The target is a VHS domain-containing protein from Cyclophyllidea.

Target sequence: MAIDWTIVLEICDALGETDEGPKEAIRAIRKRLTSSAGKDHISIWYTLILIEACLKNCGRRFQAQVANRDFLHDLIKVLLPKHNPPIQLQTKILFLIKVWIGPLVYTALRRKGVQFPNSIDCKTLPPLTFTYSILKMTSTPKIPIN

Starting binder sequence: QLLWLRQLFRLLRDEYAEFGPDDPEAREFIKLVIRTIKEVFFEDGDDDDDDDEELESLFDDVQETGSPEAFDAFADRIVRRLA

Structure prediction before any mutation:
Amino acid sequence: MAIDWTIVLEICDALGETDEGPKEAIRAIRKRLTSSAGKDHISIWYTLILIEACLKNCGRRFQAQVANRDFLHDLIKVLLPKHNPPIQLQTKILFLIKVWIGPLVYTALRRKGVQFPNSIDCKTLPPLTFTYSILKMTSTPKIPIN
Amino acid sequence: QLLWLRQLFRLLRDEYAEFGPDDPEAREFIKLVIRTIKEVFFEDGDDDDDDDEELESLFDDVQETGSPEAFDAFADRIVRRLA
């Protein structure tokens, strides 16, 4: 099943309209990840593709919700051995962590001047507004947004 | 099954070494990933703090040194525990 770009654009529009839109979008994504892990690998796959499409197209407000320890926690839960995740899911999750989540998180740490904590809590990290522009310009080919 | 977990730790080990002292923020993120893996894989009903002193010591070695040997030892211990 190919990604439905109409849904991606609707999500991006909704994210731009309210302060609560990004939180609601990530809540729905996390619910799908947790309910489908180990049960419906195809649903997980399309959810991961949707996450990446939103990271590319829905701006900094969605990116800030992804740079979050709870979200990282949910992605790693998909990788639990009891779920027997196929290699495609493993590769995609590691890609999201390495290419998107990592740069968003560690750029926030650098911008804030925060010491490297002994027990980091991503829930307390501030949203990153500047980092998404750099990542969108340098990290991946992007779909025209203008 | 557990082969992918070894592959994951190998990737994290190599990525950690590649960032080096030039990018300490990225190194801290890799340590966060390791901590999150430990929390996710061992939170479900087990008492982490008194049942596996070796796992905790190896985790601390990764957090303190970040050496390839520390990553490999921790990965081996996790795979053996989950086997």
């Amino acid at each position: 099943m190919a990604i439905d770009w109409t849904i991606v654009l609707e999500i991006c529009d909704a994210l731009g309209e309210t302060d609560e839109g990004p939180k609601e979008a990530i809540r729905a994504i996390r619910k799908r990840l947790t309910s489908s892990a180990g049960k419906d690998h195809i649903s997980i796959w399309y959810t991961l593709i949707l996450i990446e499409a939103c990271l590319k197209n829905c701006g900094r407000r969605f990116q800030a919700q992804v740079a979050n320890r709870d979200f990282l926690h949910d992605l790693i839960k998909v990788l639990l051995p009891k779920h027997n995740p196929p290699i495609q899911l493993q590769t995609k999750i590691l890609f999201l962590i390495k290419v998107w989540i990592g740069p968003l998180v560690y750029t926030a740490l650098r911008r804030k001047g925060v010491q490297f904590p002994n027990s980091i809590d991503c829930k307390t990290l501030p949203p990153l507004t500047f980092t998404y522009s750099i990542l969108k310009m340098t990290s991946t080919p992007k779909i025209p947004i203008n | 099954q557990l082969l992918w977990l070894r592959q994951l730790f190998r990737l994290l080990r190599d990525e950690y070494a590649e960032f080096g002292p030039d990018d300490p923020e990225a190194r801290e993120f890799i340590k966060l990933v390791i901590r999150t893996i430990k929390e996710v894989f061992f939170e479900d009903g087990d008492d982490d703090d008194d049942d596996d002193e070796e796992l905790e010591s190896l985790f601390d070695d990764v957090q303190e040194t970040g050496s390839p040997e520390a990553f490999d030892a921790f990965a081996d211990r996790i795979v053996r525990r989950l086997a």

All structures and binding effects described here are computed predictions, not measurements.

## Round 1: Positions 11 and 15

Q: What happens with Leu11→Tyr and Glu15→Gln in the binder's first helix?

A: Predicted binding is weaker, so the starting sequence remains the working design. Neither original residue holds a steady contact with the target, and the variant cannot be placed reliably. The contacts leave the loss unexplained.

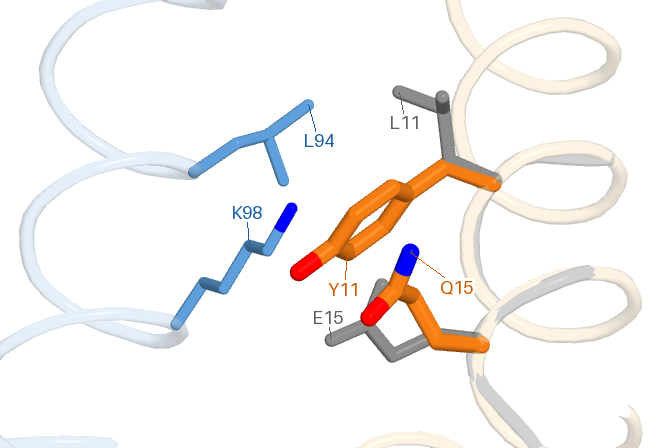
Leu11→Tyr and Glu15→Gln overlaid on the earlier pose near target Leu94 and Lys98, with old side chains in gray, new ones in orange and target residues in blue. Only one of the repeated predictions is pictured each time, with dashes for its possible hydrogen bonds; the text follows the consensus of the predictions, so the two can differ.

## Round 2: Positions 24 and 25

Q: How do Pro24→Met and Glu25→Lys in the second helix fare?

A: Predicted affinity falls, and both are dropped. Pro24 has no lasting target contact, Glu25 only brushes the target's Leu109, and the variant has no dependable pose. Reversing a charge near the target's Arg110 could be unfavorable, though the two effects cannot be separated.

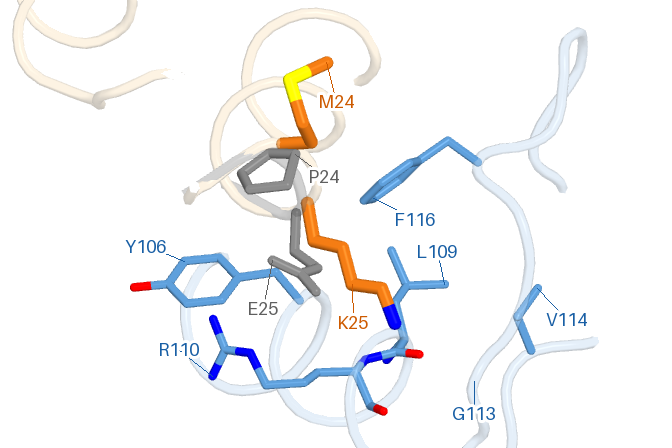
Pro24→Met and Glu25→Lys overlaid on the earlier pose near target Tyr106, Leu109 and Arg110.

## Round 3: Positions 39 and 43

Q: What do Glu39→Arg and Glu43→Met do?

A: They bring a predicted loss and are not kept. Glu39 forms a salt bridge with the target's Arg69, while Glu43 grazes its His73. The variant's placement is uncertain, but an arginine at 39 would face another positive charge, plausibly turning attraction into repulsion.

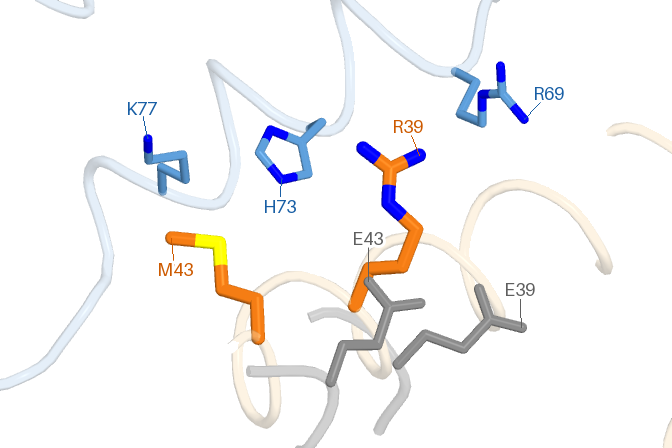
Glu39→Arg and Glu43→Met beside target Arg69, His73 and Lys77.

## Round 4: Position 11

Q: What about Leu11→Tyr on its own?

A: This variant is expected to be a weaker binder and is set aside. Where leucine has no steady partner, tyrosine rests against the target's Lys98, and the binder shifts. Aromatic rings can pair well with lysine, but here the new contact apparently does not make up for the rearrangement.

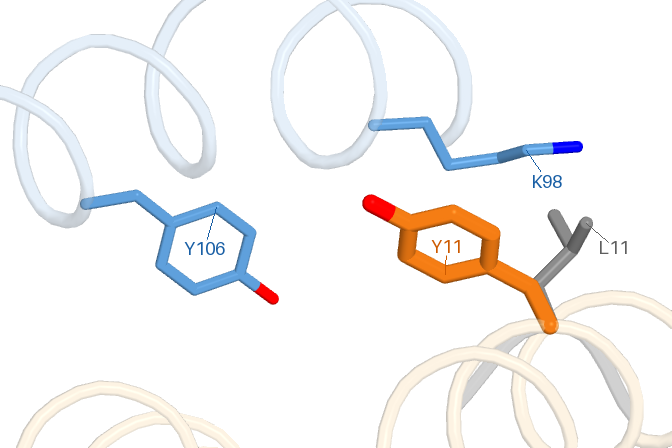
Leu11→Tyr near target Lys98 and Tyr106, with the old binder overlaid on the new pose.

## Round 5: Position 37

Q: How does the second helix respond to Ile37→Met?

A: Predicted affinity drops, so Ile37 stays. Both side chains lie against the target's Ile76, and the variant even adds a contact between binder Leu82 and target Pro81. The contacts offer no explanation, although rigid, branched isoleucine may fit this spot better than flexible methionine.

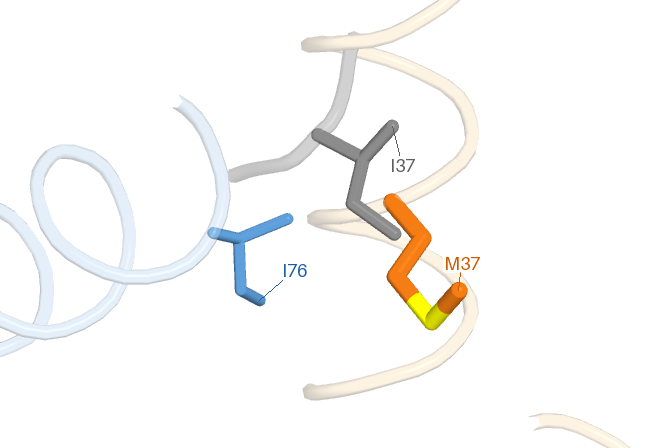
Ile37→Met beside target Ile76.

## Round 6: Positions 2 and 36

Q: What follows from Leu2→Asp and Thr36→His?

A: Predicted binding is much weaker, and the pair is discarded. Leu2 sits in a loop with no steady target contact, but Thr36 nestles among the target's Leu72, His73 and Ile76. No reliable pose emerges for the variant. Crowding by the larger histidine is a likely cause, though it is not tested alone.

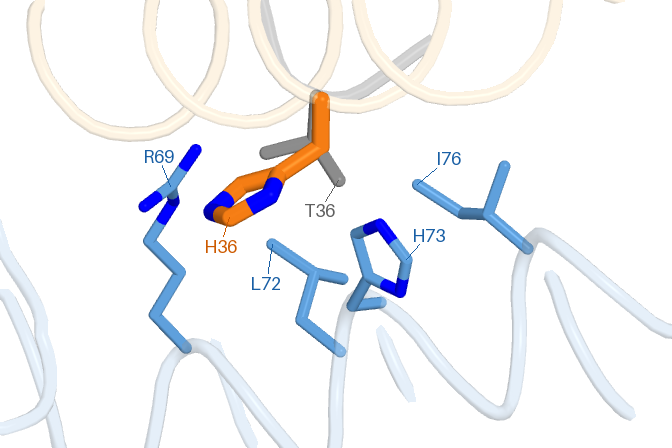
Thr36→His overlaid on the earlier pose near target Leu72, His73 and Ile76.

## Round 7: Positions 24 and 41

Q: What is the effect of Pro24→Met with Phe41→Met?

A: Predicted affinity is about the same, and the working design stands. Position 24 still has no stable contact. Phe41 covers the target's Ile76, Leu80 and Pro81, whereas methionine keeps only Leu80. A new salt bridge from binder Glu43 to target Lys77 may compensate. Since Met24 is tolerated here, Lys25 becomes the likelier cause of round 2's result.

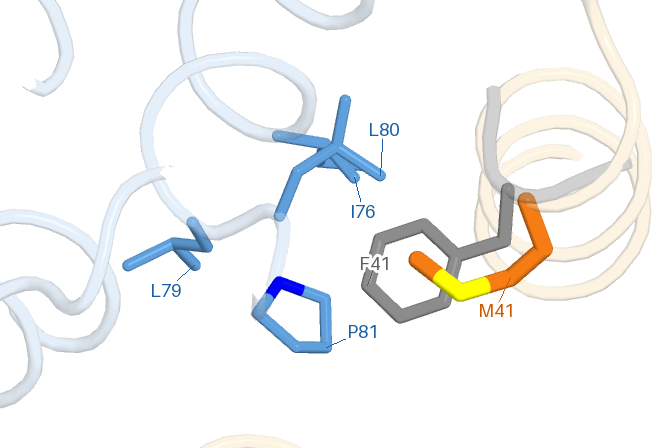
Phe41→Met beside target Ile76, Leu80 and Pro81.

## Round 8: Position 26

Q: What does Ala26→Pro do?

A: Predicted affinity rises, and this becomes the working design. Like alanine, proline leans on the target's Tyr106. Binder Phe29 and Leu32 gain contact with target Phe116, while binder Thr36 loses target Leu72. Proline often suits the first turn of a helix, so it may steady the start of the second helix while offering a little more nonpolar surface.

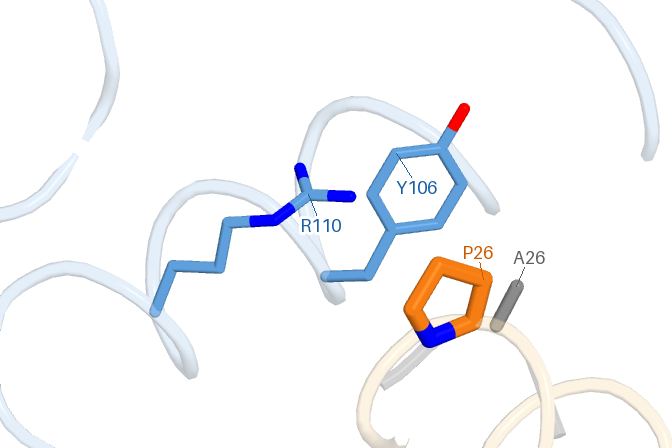
Ala26→Pro near target Tyr106 and Arg110.

## Round 9: Positions 4 and 7

Q: How do Trp4→Asn and Gln7→Leu compare with the working design?

A: Predicted binding is essentially unchanged, and neither is adopted. Trp4 lies against the target's Leu79 and Gln90, whereas Asn4 makes a backbone hydrogen bond with Gln90. Binder Gln1 also gains a hydrogen bond to the backbone of target Pro81, and position 7 stays unengaged. Polar contacts seem able to substitute for the large ring here.

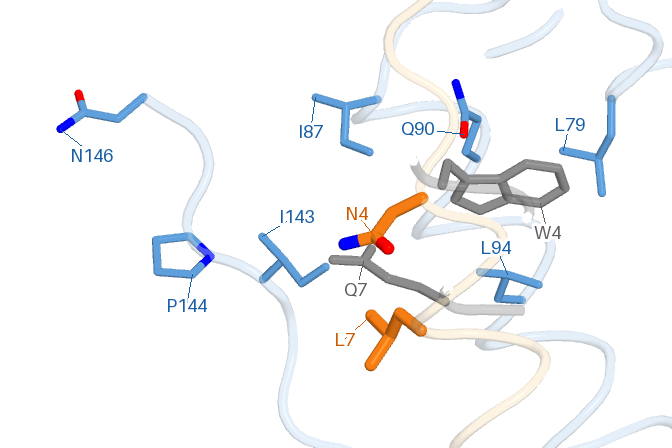
Trp4→Asn and Gln7→Leu near target Leu79, Gln90 and Leu94.

## Round 10: Positions 26 and 29

Q: What happens when Pro26→Ala is combined with Phe29→Ala?

A: The result is a predicted loss, so the working design is unchanged. Position 26 lets go of the target's Tyr106. Phe29 spans target Ile97, Ile101, Gly102, Val105 and Phe116, while Ala29 merely skims Leu104.

The binder moves, trading salt bridges with target Lys98 and Arg110 for one with Arg111, and binder Phe19 reaches target Val105. Undoing the favorable proline may contribute, but this pair cannot show what Ala29 does alone.

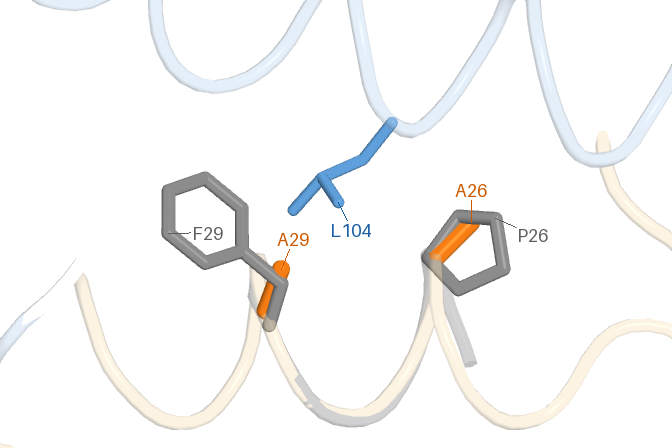
Pro26→Ala and Phe29→Ala near target Leu104, with the old binder overlaid on the new pose.

## Round 11: Positions 7 and 33

Q: Where do Gln7→His and Val33→Met lead?

A: Predicted binding weakens, and both are left behind. His7 makes a glancing contact with the target's Leu94, which glutamine lacks. Met33 presses against target Leu72, Ile76 and Ile97, which valine touches only lightly. The added contact does not explain the loss, unless perhaps methionine overfills the space.

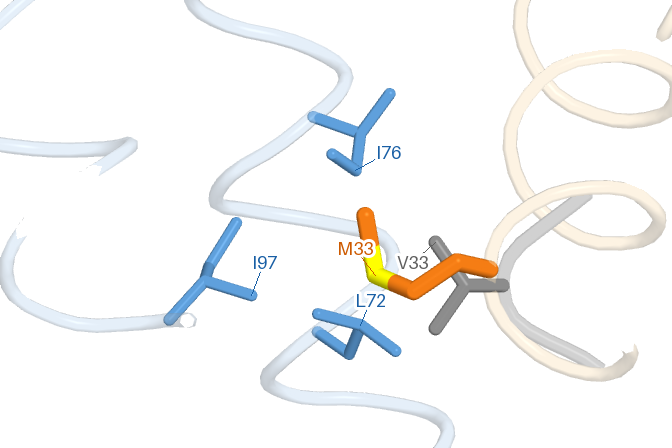
Val33→Met beside target Leu72, Ile76 and Ile97.

## Round 12: Positions 8 and 40

Q: What comes of Leu8→Met and Val40→Ser?

A: A weaker binder is expected, so neither carries forward. Met8 preserves leucine's contact with the target's Leu94. Val40 sits among target His73, Ile76, Lys77 and Leu80, but serine offers only a hydrogen bond to His73. Binder Asp23 also loses its salt bridge with target Arg110. The probable cost is the nonpolar packing at 40, which a small hydroxyl group cannot supply.

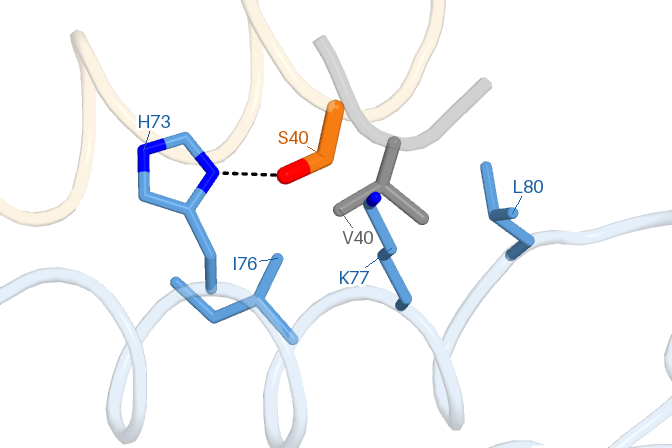
Val40→Ser beside target His73, Ile76, Lys77 and Leu80.

## Round 13: Positions 18 and 29

Q: What happens when Glu18→Leu is combined with Phe29→Ala?

A: Predicted binding is stronger, and both enter the working design. Leu18 brushes the target's Lys112, where glutamate has no steady contact. Ala29 gives up phenylalanine's broad packing and lightly meets target Trp100, Ile101 and Leu104.

The binder shifts, losing salt bridges to target Lys98 and Arg110, while binder Leu8 reaches target Ile97 and binder Phe19 reaches target Val105 and Ala108. Removing the ring may permit this new seating. Ala29 also appears in round 10, so its value probably depends on having Pro26, Leu18 or both.

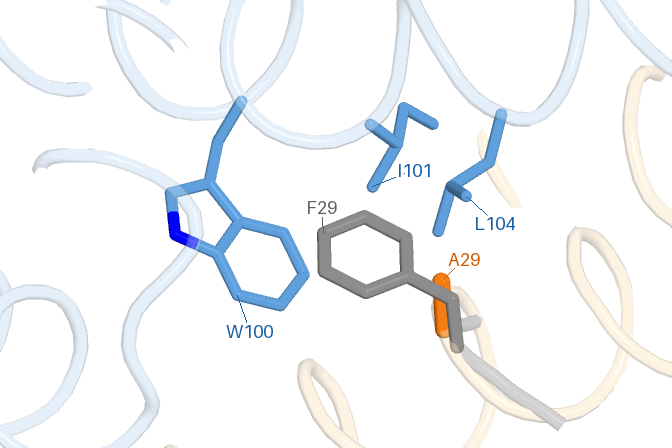
Phe29→Ala near target Trp100, Ile101 and Leu104, with the old binder overlaid on the new pose.

## Round 14: Positions 8 and 32

Q: How do Leu8→Lys and Leu32→Lys fare?

A: Predicted affinity falls sharply, and both leucines stay. Leu8 lies against the target's Leu94 and Ile97, and Leu32 against its Arg69 and Trp100. The variant finds no trustworthy pose. Either lysine could be responsible, since one would bring charge into a hydrophobic patch and the other would approach a positive arginine.

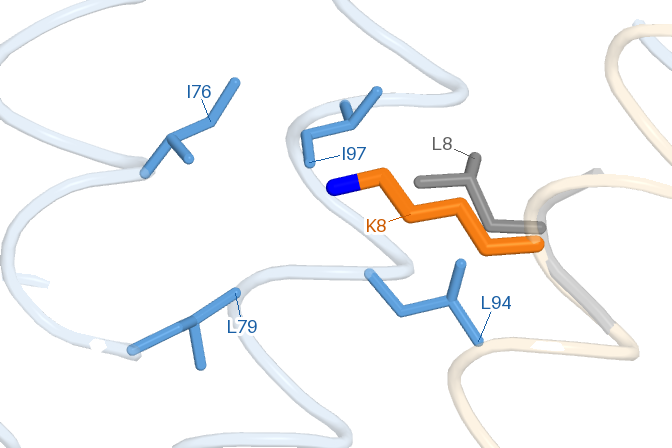
Leu8→Lys overlaid on the earlier pose near target Leu94 and Ile97.

## Round 15: Positions 11 and 19

Q: What do Leu11→Tyr and Phe19→Leu do together?

A: They give a predicted gain and join the working design. Leu11 now touches the target's Lys98; tyrosine keeps that contact, adds Ile101 and hydrogen-bonds to the backbone of Gly102. In the binder's loop, Leu19 retains target Val105 but gives up phenylalanine's contacts with Ala108 and Leu109. Binder Leu18 takes up target Leu109, and binder Asp22 forms a salt bridge with target Lys112.

Tyrosine alone brings a predicted loss in round 4. The new pose or the smaller residue at 19 may be what lets it fit here.

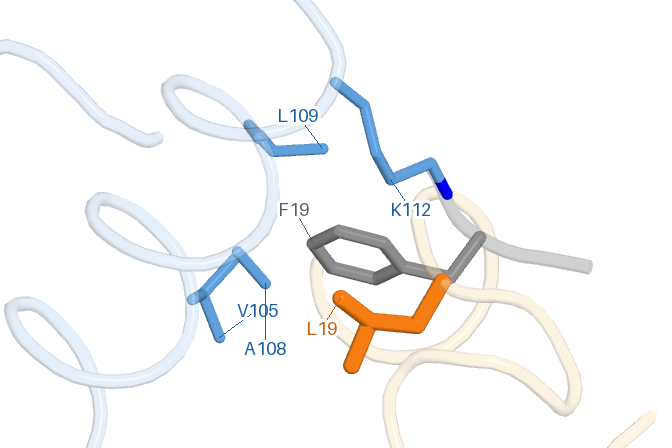
Phe19→Leu beside target Val105, Ala108, Leu109 and Lys112.

## Round 16: Position 44

Q: What is the effect of Asp44→Ala?

A: Predicted affinity holds level, and Asp44 is retained. Neither residue at this loop position engages the target steadily, which probably explains the indifference. Binder Val33 loses contact with target Leu72 at no evident cost.

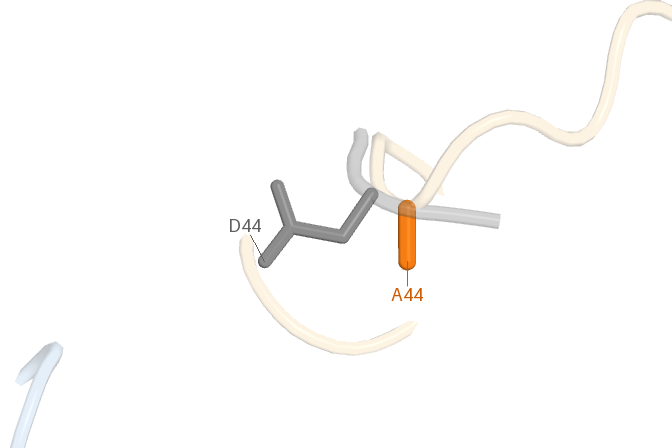
Asp44→Ala, with the old binder overlaid on the new pose and no target residue close enough to draw.

## Round 17: Position 74

Q: How does the fourth helix respond to Phe74→Leu?

A: Predicted binding is about as strong as before, and Phe74 stays. Both side chains are away from the target, and one hydrophobic residue seems to stand in for the other. Elsewhere, binder Leu32 gains target Trp100 while binder Val33 loses target Ile97.

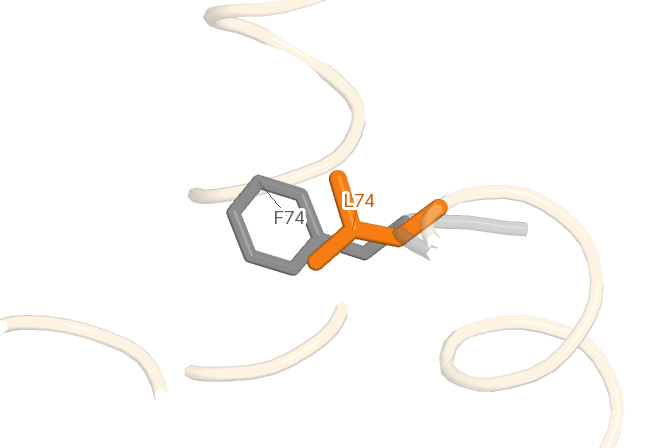
Phe74→Leu, with no target residue close enough to draw.

## Round 18: Positions 30 and 44

Q: What follows from Ile30→Glu and Asp44→Gln?

A: The predicted loss is large, and the pair is rejected. Glu30 still meets the target's Ile101, as isoleucine does, and Gln44 newly reaches its Leu80. Binder Tyr11 loses its hydrogen bond to target Gly102, and the salt bridge from binder Asp22 to target Lys112 disappears. Because position 44 tolerates alanine, the likelier cause is the charge at 30 pressed against a nonpolar side chain.

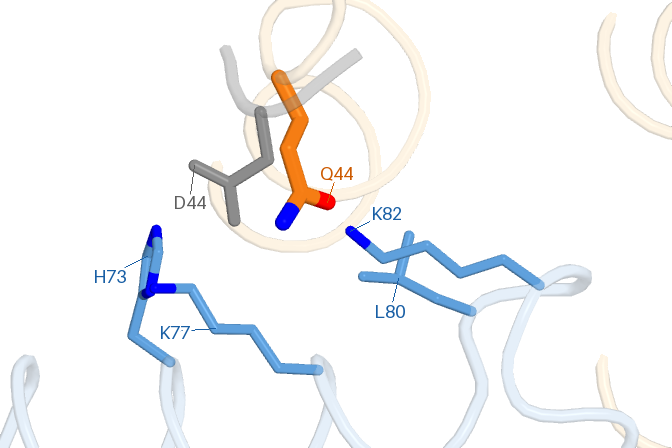
Asp44→Gln near target His73, Lys77, Leu80 and Lys82.

## What this target wants

The best design comes from round 15 and carries Leu11→Tyr, Glu18→Leu, Phe19→Leu, Ala26→Pro and Phe29→Ala. Its interface is modelled with confidence, and its predicted binding is far stronger than the starting design's.

Final binder sequence: QLLWLRQLFRYLRDEYALLGPDDPEPREAIKLVIRTIKEVFFEDGDDDDDDDEELESLFDDVQETGSPEAFDAFADRIVRRLA

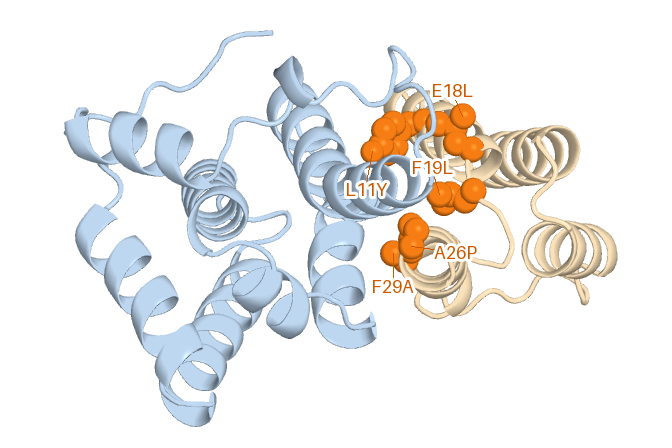
The final complex, with the target in pale blue, the binder in pale orange and side chains that differ from the start as orange spheres.

The predictions favor a largely nonpolar face on the binder's first two helices. Compact Val33, Thr36, Ile37 and Val40 cover the target's surface around Leu72, His73 and Ile76, with Phe41 extending to Leu80 and Pro81. Binder Leu8 and Ile30 supply hydrophobic partners for target Leu94, Ile97 and Ile101, and binder Leu32 lies against target Arg69.

Along the target's helix from Trp100 to Leu109, the favored arrangement combines binder Pro26 and a small Ala29 with Leu18, Leu19 and a Tyr11 that hydrogen-bonds to target Gly102. These work as a set, since Tyr11 and Ala29 each appear in predicted losses in other settings. At the edges, acidic side chains suit the target's positive charges: binder Glu39 pairs with Arg69, and binder Asp22 and Asp23 with Lys112.

The predictions argue against charge at binder positions 8, 30 and 32, a positive residue at 25 or 39, longer or bulkier side chains at 33, 36 and 37, and a small polar one at 40. Apart from position 37, those warnings rest on paired replacements and remain inferences. Positions 4, 44 and 74 appear more forgiving.